# Editing a minibinder against Mucin-6

The target is human Mucin-6 (MUC6).

Target sequence: GHCSLEGGSFVTTFDARPYRFHGTCTYILLQSPQLPEDGALMAVYDKSGVSHSETSLVAVVYLSRQDKIVISQDEVVTNNGEAKWLPYKTRNITVFRQTSTHLQMATSFGLELVVQLRPIFQAYVTVGPQFRGQTRGLCGNFNGDTTDDFTTSMGIAEGTASLFVDSWRAGNCPAALERETDPCS

Starting binder sequence: GSEELFERAKELIDRAIEAARRGDFEEAKRLLDEAFKLIEEAARRGLDEELIEALRYAAKLVREGIEAGNPKLIRLAKYLLMIVWWEVDRR

Structure prediction before any mutation:
């Protein structure tokens, strides 16, 4: 299965459903019981231009009980807040420079992440067949059916990307980050 | 309660990040000082130690970014704060 995060906040799900959204939050890309130690993949979006409606990917995060690996658009890789020289390896994860413009996170559990650093920060998520029907988040549910890829965190299939994306905000960011655009400013 | 203090401290840190991004370092420092007072009050009221450590870490990163003139540290604090809040909420 392939999920992509490309410029202008465009996403294509594991079931090949494309959509675009505008947001300045952290979102859950992928949760699955196939990821060890309560693992999750997350995407961070922030304002990217002069328009308030322009947002883009600024970091991708792999989170588990032991690791908090951040790959940022500033070409900095950290784990648990510490900057790492590449190649960087844990028990199940290796992060390395694939090319002069691309980084790769390879894992033993069927998740692969490729991050394009230049000219535009983009990400490409690949999961093995064991993930079929067992994913949640912005990359969809990987069940071969595009009509329910906009399933919210509450299990409701939505017809619009905005409600779907909003439901997958991580942590406390939804209220605080949305209020940064409060009309009084 | 102590949950209110946590949310207020977090909001002050977020505002300090925004002020620092604008270059308003006097305002950012003032907001961080206020956040630190709320963090210590929350600690006295028995707020969970992991939440207290998360708030202190985020505030420290912003302060260090301001002192070093390093915007990467300020952006990192923003990203790490969101991740830390996610870890807290997963429990």
């Amino acid at each position: 299965g392939h999920c992509s995060l490309e410029g202008g906040s465009f996403v294509t799900t594991f079931d090949a459903r494309p959509y675009r959204f505008h947001g300045t939050c952290t979102y859950i890309l992928l949760q699955s019981p196939q990821l060890p130690e309560d693992g999750a993949l997350m995407a961070v979006y922030d304002k990217s231009g002069v328009s308030h409606s322009e947002t883009s990917l600024v970091a991708v995060v792999y989170l588990s009980r032991q690791d908090k690996i951040v790959i940022s658009q500033d070409e900095v890789v950290t784990n648990n807040g510490e900057a790492k020289w590449l190649p960087y390896k844990t028990r199940n994860i290796t992060v390395f420079r694939q090319t002069s413009t691309h980084l790769q996170m390879a894992t033993s559990f069927g998740l692969e992440l490729v991050v394009q650093l230049r000219p535009i920060f983009q990400a490409y998520v690949t999961v093995g067949p064991q993930f079929r029907g067992q994913t949640r988040g912005l990359c969809g549910n990987f069940n071969g059916d595009t009509t329910d890829d906009f399933t919210t965190s509450m299990g409701i299939a939505e017809g619009t990307a905005s409600l779907f994306v909003d439901s997958w905000r991580a942590g406390n960011c939804p209220a605080a980050l949305e209020r940064e655009t409060d009309p009084c400013s | 309660g102590s949950e209110e203090l946590f949310e207020r401290a977090k909001e002050l840190i977020d505002r300090a990040i925004e002020a620092a991004r604008r270059g308003d370092f006097e305002e950012a420092k003032r907001l961080l000082d206020e956040a630190f007072k709320l963090i210590e009050e929350a600690a006295r009221r028995g707020l969970d130690e992991e939440l207290i450590e998360a708030l202190r870490y985020a505030a420290k990163l912003v302060r260090e970014g301001i002192e070093a003139g390093n915007p990467k540290l300020i952006r990192l604090a923003k990203y790490l704060l969101m991740i830390v809040w996610w870890e807290v909420d997963r429990r």

All structures here are predictions, and every effect on binding is computed from them rather than measured.

## Round 1: serine in place of Glu7, leucine in place of Tyr57, valine in place of Glu87, tyrosine in place of Asp89

The starting binder is the first template, the design that receives the edits. It has no reliable placement on the target, so these four residues have no assignable contacts. In the variant, the binder's predicted hold is just as poor. Its placement remains uncertain, and the edits are dropped.

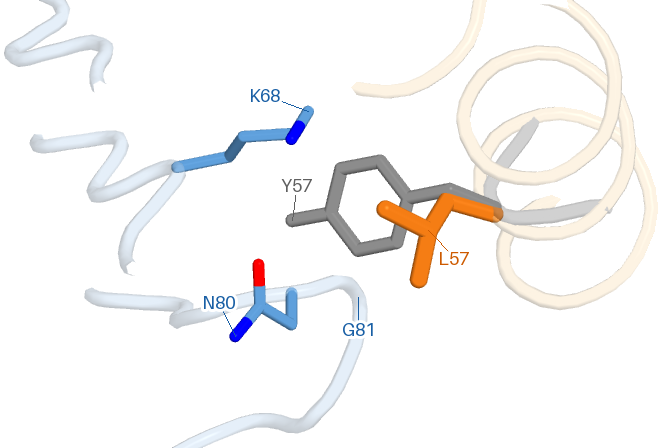
Leucine in place of Tyr57 near target Lys68 and Asn80, with the old binder laid onto the new pose, the old side chain gray, the new one orange and target residues blue. Throughout, dashed lines are the polar contacts of just the one model drawn; the text goes by what most predictions agree on, which may be fewer bonds.

## Round 2: threonine in place of Phe6, serine in place of Glu87, tyrosine in place of Asp89

Binder Phe6 lies in helix 1 and the two acidic residues in helix 4, all without defined partners. The mutant's modelled binding stays equally poor. No dependable complex emerges to interpret, and the template stands.

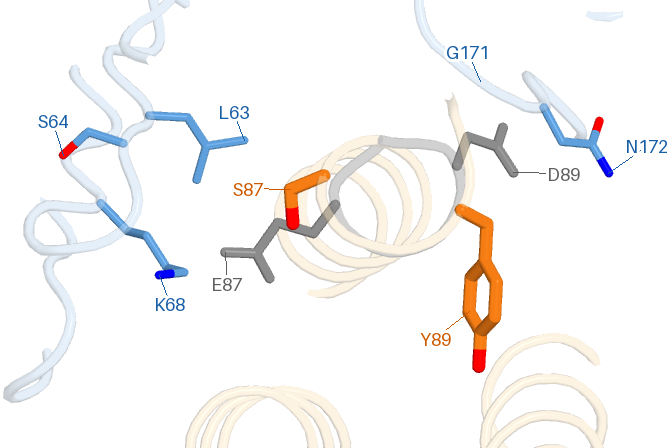
Serine in place of Glu87 and tyrosine in place of Asp89, with target Leu63, Lys68 and Asn172.

## Round 3: arginine in place of Lys72, valine in place of Leu76, tryptophan in place of Tyr79, valine in place of Ile83

These residues run along one face of binder helix 4 and have no established contacts. The predicted outcome is a large gain of affinity, and the variant becomes the template.

Binder Trp79 now lies against target Val44, Val58, Ala59, Val70 and Ser72, a mostly nonpolar patch of strands. Flanking it, binder Val76 meets target Val70 and Thr78, and binder Val83 meets target Leu63 and Lys68. Binder Arg72 rests on target Asp74 and Val76, hydrogen bonding to the Asp74 backbone. The broad indole plausibly anchors the helix while the compact valines let it sit close, though no single edit can be credited.

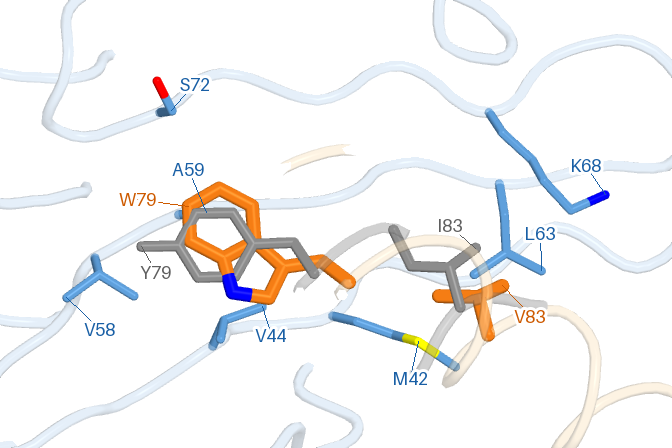
Tryptophan in place of Tyr79 and valine in place of Ile83, with target Val44, Val58, Ala59, Leu63 and Lys68.

## Round 4: lysine in place of Arg72, tryptophan in place of Leu73

Binder Arg72 holds the target's Asp74 backbone, while its neighbour Leu73 only grazes target Val76, Thr78, Gly81 and Ala83. Given these edits, predicted binding drops sharply, and neither is kept.

The binder no longer docks reliably. Tryptophan may be too bulky for this edge of the interface, but its effect cannot be separated from the lysine's.

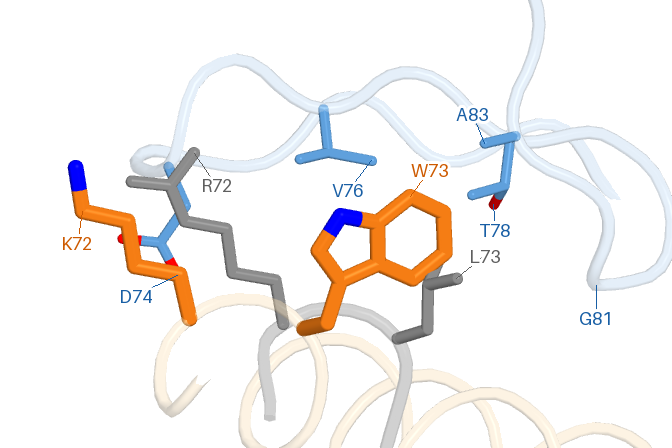
Lysine in place of Arg72 and tryptophan in place of Leu73, with target Asp74, Val76 and Thr78.

## Round 5: glutamine in place of Met82

Met82, in binder helix 4, leans on target loop residues Gly171 and Asn172. In the glutamine variant, the binder's computed hold is essentially unchanged, so the template stays.

Gln82 keeps both contacts and hydrogen bonds to the backbone of target Asn172 and Cys173. Binder Trp86 gains target Gly171, while binder Arg72 loses its backbone bond. These changes may cancel, or the new bonds may merely replace bonds to water.

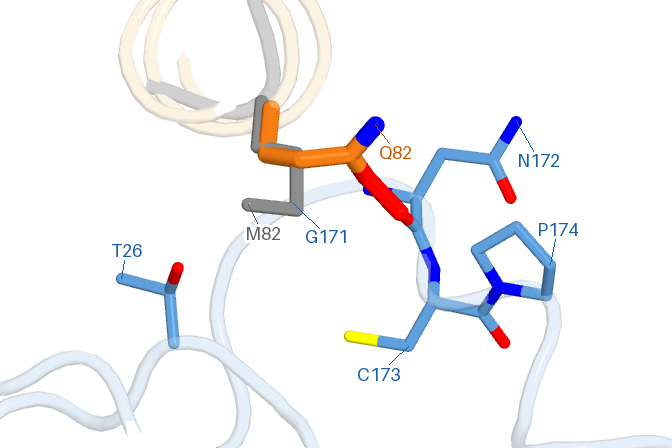
Glutamine in place of Met82, with target Gly171, Asn172 and Cys173.

## Round 6: aspartate in place of Tyr57, arginine in place of Trp79, glutamate in place of Leu80

Tyr57, in binder helix 3, touches target Lys68 and Asn80 and hydrogen bonds to the latter. Binder Trp79 covers the nonpolar patch, and binder Leu80 contacts target Lys68 and Val70. The mutant's predicted binding is greatly diminished, and it is set aside.

No trustworthy placement remains. Burying charges against nonpolar strands is the likely cost, although the three edits are not tested separately.

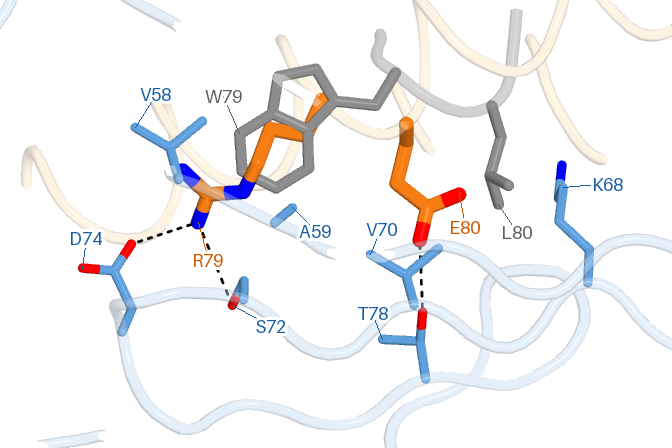
Arginine in place of Trp79 and glutamate in place of Leu80, with target Val58, Ala59, Lys68 and Val70.

## Round 7: lysine in place of Arg72, phenylalanine in place of Trp86

Binder Arg72 bonds to target Asp74, and Trp86, farther along helix 4, covers target Ile28, Met42 and Ala170. The predicted outcome is a loss of affinity, leaving the template as it is.

Lys72 still touches target Asp74 and Val76 but lacks the hydrogen bond, and Phe86 keeps the tryptophan's partners. The smaller ring may cover them less fully, and the missing bond may also contribute.

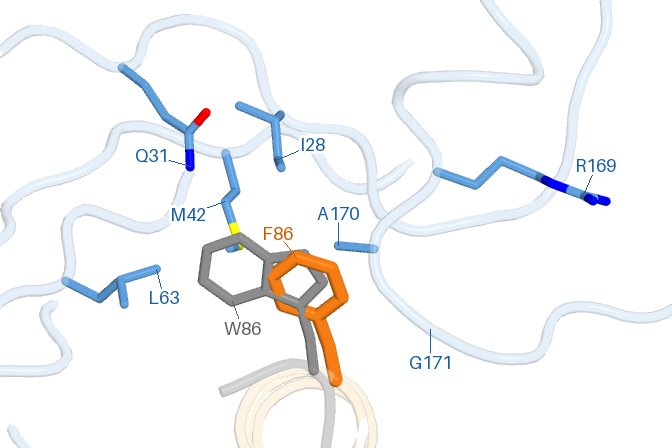
Phenylalanine in place of Trp86, with target Ile28, Met42 and Ala170.

## Round 8: glutamate in place of Ala54

Ala54, in binder helix 3, makes no lasting contact with the target. Given glutamate here, modelled binding drops steeply, and alanine stays.

Glu54 does not engage the target either, though binder Val83 loses touch with target Lys68. The contacts do not explain so large a loss. Possibly the longer, charged side chain disturbs the binder's own helix packing.

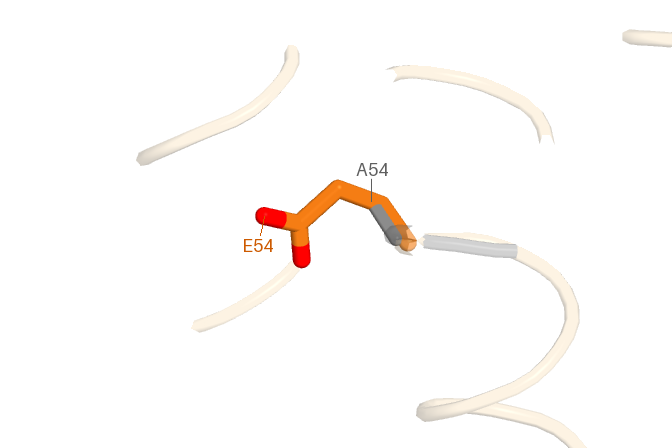
Glutamate in place of Ala54, with no target residue near enough to draw.

## Round 9: alanine in place of Gly65

Gly65, also in binder helix 3, has no regular target partner. In the alanine variant, the binder's predicted hold is slightly stronger, and this becomes the template.

Ala65 adds no contact. Alanine favors helices more than glycine does, so the small benefit may come from a steadier fold.

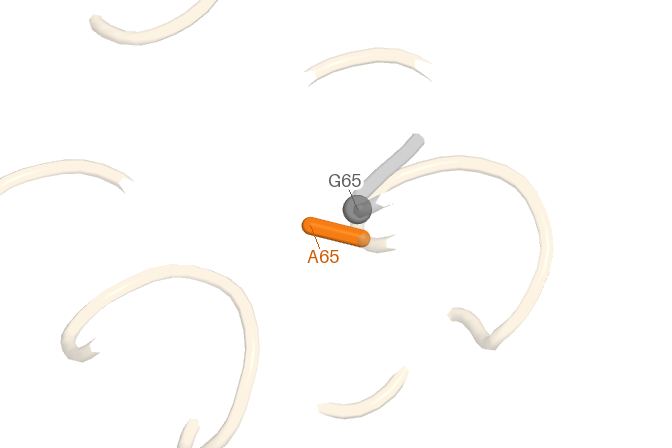
Alanine in place of Gly65, with no target residue within drawing range.

## Round 10: tryptophan in place of Tyr57, glycine in place of Ala65, lysine in place of Arg72

Binder Tyr57 and Arg72 hydrogen bond to target Asn80 and Asp74 respectively, while binder Ala65 has no steady partner. The mutant's computed binding is severely diminished, and the template is retained.

Its position on the target becomes uncertain. Glycine at 65 and lysine at 72 already allow docking in round 7, which casts suspicion on Trp57, larger than tyrosine and lacking its hydroxyl.

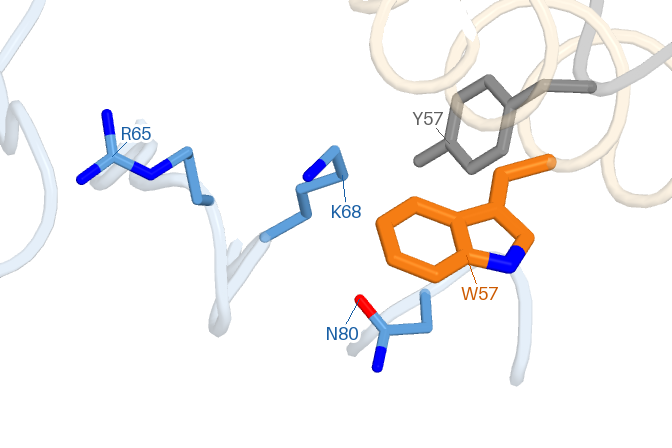
Tryptophan in place of Tyr57, with target Arg65, Lys68 and Asn80.

## Round 11: leucine in place of Met82

In the current template, binder Met82 only brushes target Ala170 and Cys173. The predicted outcome is no appreciable change in affinity, and the edit is not adopted.

Leu82 finds no consistent partner. Binder Val83 loses target Met42, while binder Glu64 no longer sits close to the similarly charged target Glu82. Lost packing and eased repulsion may offset each other.

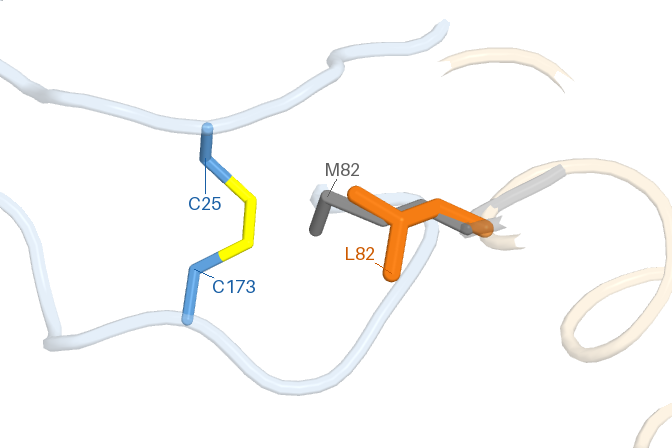
Leucine in place of Met82, with target Cys25 and Cys173.

## Round 12: lysine in place of Arg72, valine in place of Ala77, arginine in place of Lys78, valine in place of Met82

In binder helix 4, Arg72 bonds to target Asp74, Met82 skims the target loop around Ala170, and Ala77 and Lys78 have no persistent target contacts. Given these edits, predicted binding rises, and all four enter the template.

Binder Val82 now meets target Thr26, and binder Trp86 and Glu87 both reach target Leu63. Binder Lys72 keeps its packing without the backbone bond, so that bond appears dispensable, while Val77 and Arg78 make no steady contact. The end of helix 4 may sit more snugly, though the responsible edit is not isolated.

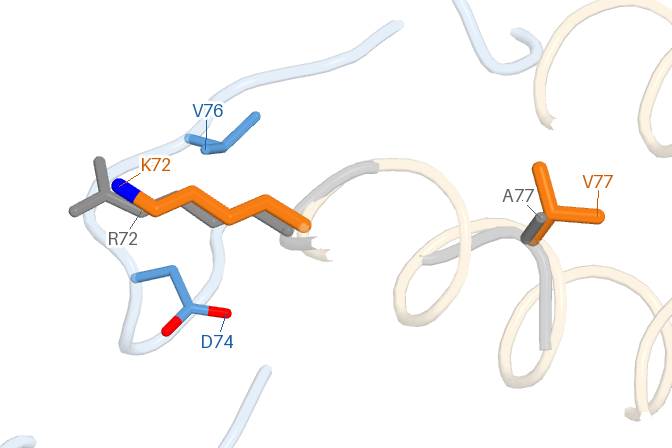
Lysine in place of Arg72 and valine in place of Ala77, with target Asp74 and Val76.

## Round 13: glutamate in place of Ala54, threonine in place of Val82, leucine in place of Trp85

Binder Val82 touches target Thr26, whereas binder Ala54 and Trp85 have no stable target partners. In this variant, the binder's expected hold is far weaker, and the edits are discarded.

The binder shifts. Its Thr82 meets target Leu177, and its Arg21 bonds to the backbone of target Glu180, but its Glu18 presses against that same acidic residue. Binder Val76, Trp79 and Leu80 lose target Thr78, Ser72 and Val70 respectively. The new contacts seem a poor trade for central packing, and Glu54, damaging alone in round 8, probably contributes.

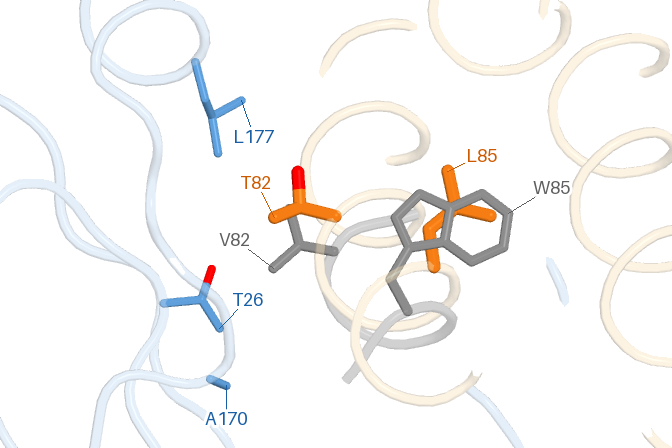
Threonine in place of Val82 and leucine in place of Trp85, with target Thr26, Ala170 and Leu177.

## Round 14: glutamate in place of Ala54, threonine in place of Val82, isoleucine in place of Val83

Binder Val82 rests on target Thr26, binder Val83 on target Leu63 and Lys68, and binder Ala54 has no steady partner. The mutant's predicted binding is diminished, and the template stands.

Binder Thr82 moves to target Gly171, and binder Ile83 contacts target Met42, Val61 and Leu63. Binder Trp86 and Glu87 lose Leu63, and binder Glu18 nears the like charge of target Glu178. Isoleucine may crowd its neighbours off Leu63, but Glu54 alone could account for the loss.

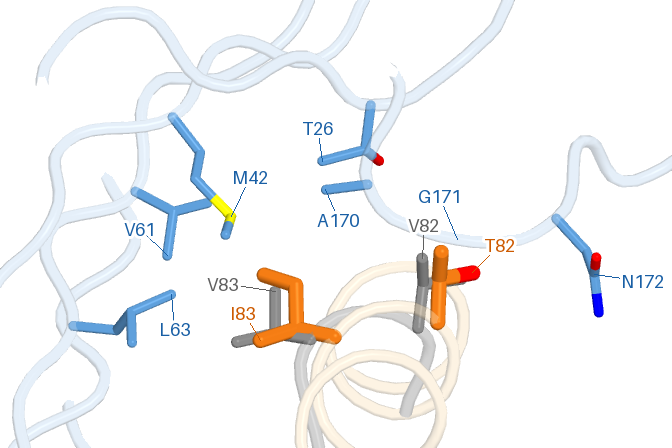
Isoleucine in place of Val83 and threonine in place of Val82, with target Thr26, Met42, Val61, Leu63 and Gly171.

## The resulting design

The best design is the round 12 template, predicted to bind far better than the start. It carries Val76, Trp79 and Val83 from round 3, Ala65 from round 9, and Val77, Arg78 and Val82 from round 12, which also restores Lys72.

Final binder sequence: GSEELFERAKELIDRAIEAARRGDFEEAKRLLDEAFKLIEEAARRGLDEELIEALRYAAKLVREAIEAGNPKLIRVVRWLLVVVWWEVDRR

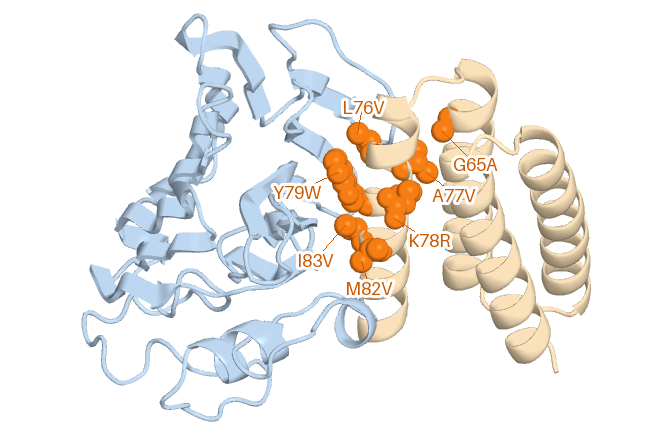
The whole final complex, with the target pale blue, the binder pale orange and side chains that differ from the start as orange spheres.

## What Mucin-6 wants from a binder

The predictions favor a nonpolar helix face laid across the target's strands. Large aromatics appear to anchor it: binder Trp79 on the target patch around Val44, Val58 and Val70, and binder Trp86 on target Ile28, Met42 and Leu63. Aliphatic side chains at binder positions 76, 80 and 83 fill in around them. Position 82 is more tolerant, with methionine, glutamine and leucine faring alike and valine present in the best design.

Polar contacts border this core. Binder Tyr57 hydrogen bonds to target Asn80, and binder Arg75 and Glu87 form salt bridges with target Asp74 and Lys68 respectively. Binder position 72 can hold lysine or arginine, and away from the interface the predictions favor alanine at 54 and, slightly, at 65.

They disfavor glutamate at binder position 54. On the less certain evidence of combined edits, they also disfavor charges at 57, 79 and 80, tryptophan at 57 or 73, and a smaller ring at 86.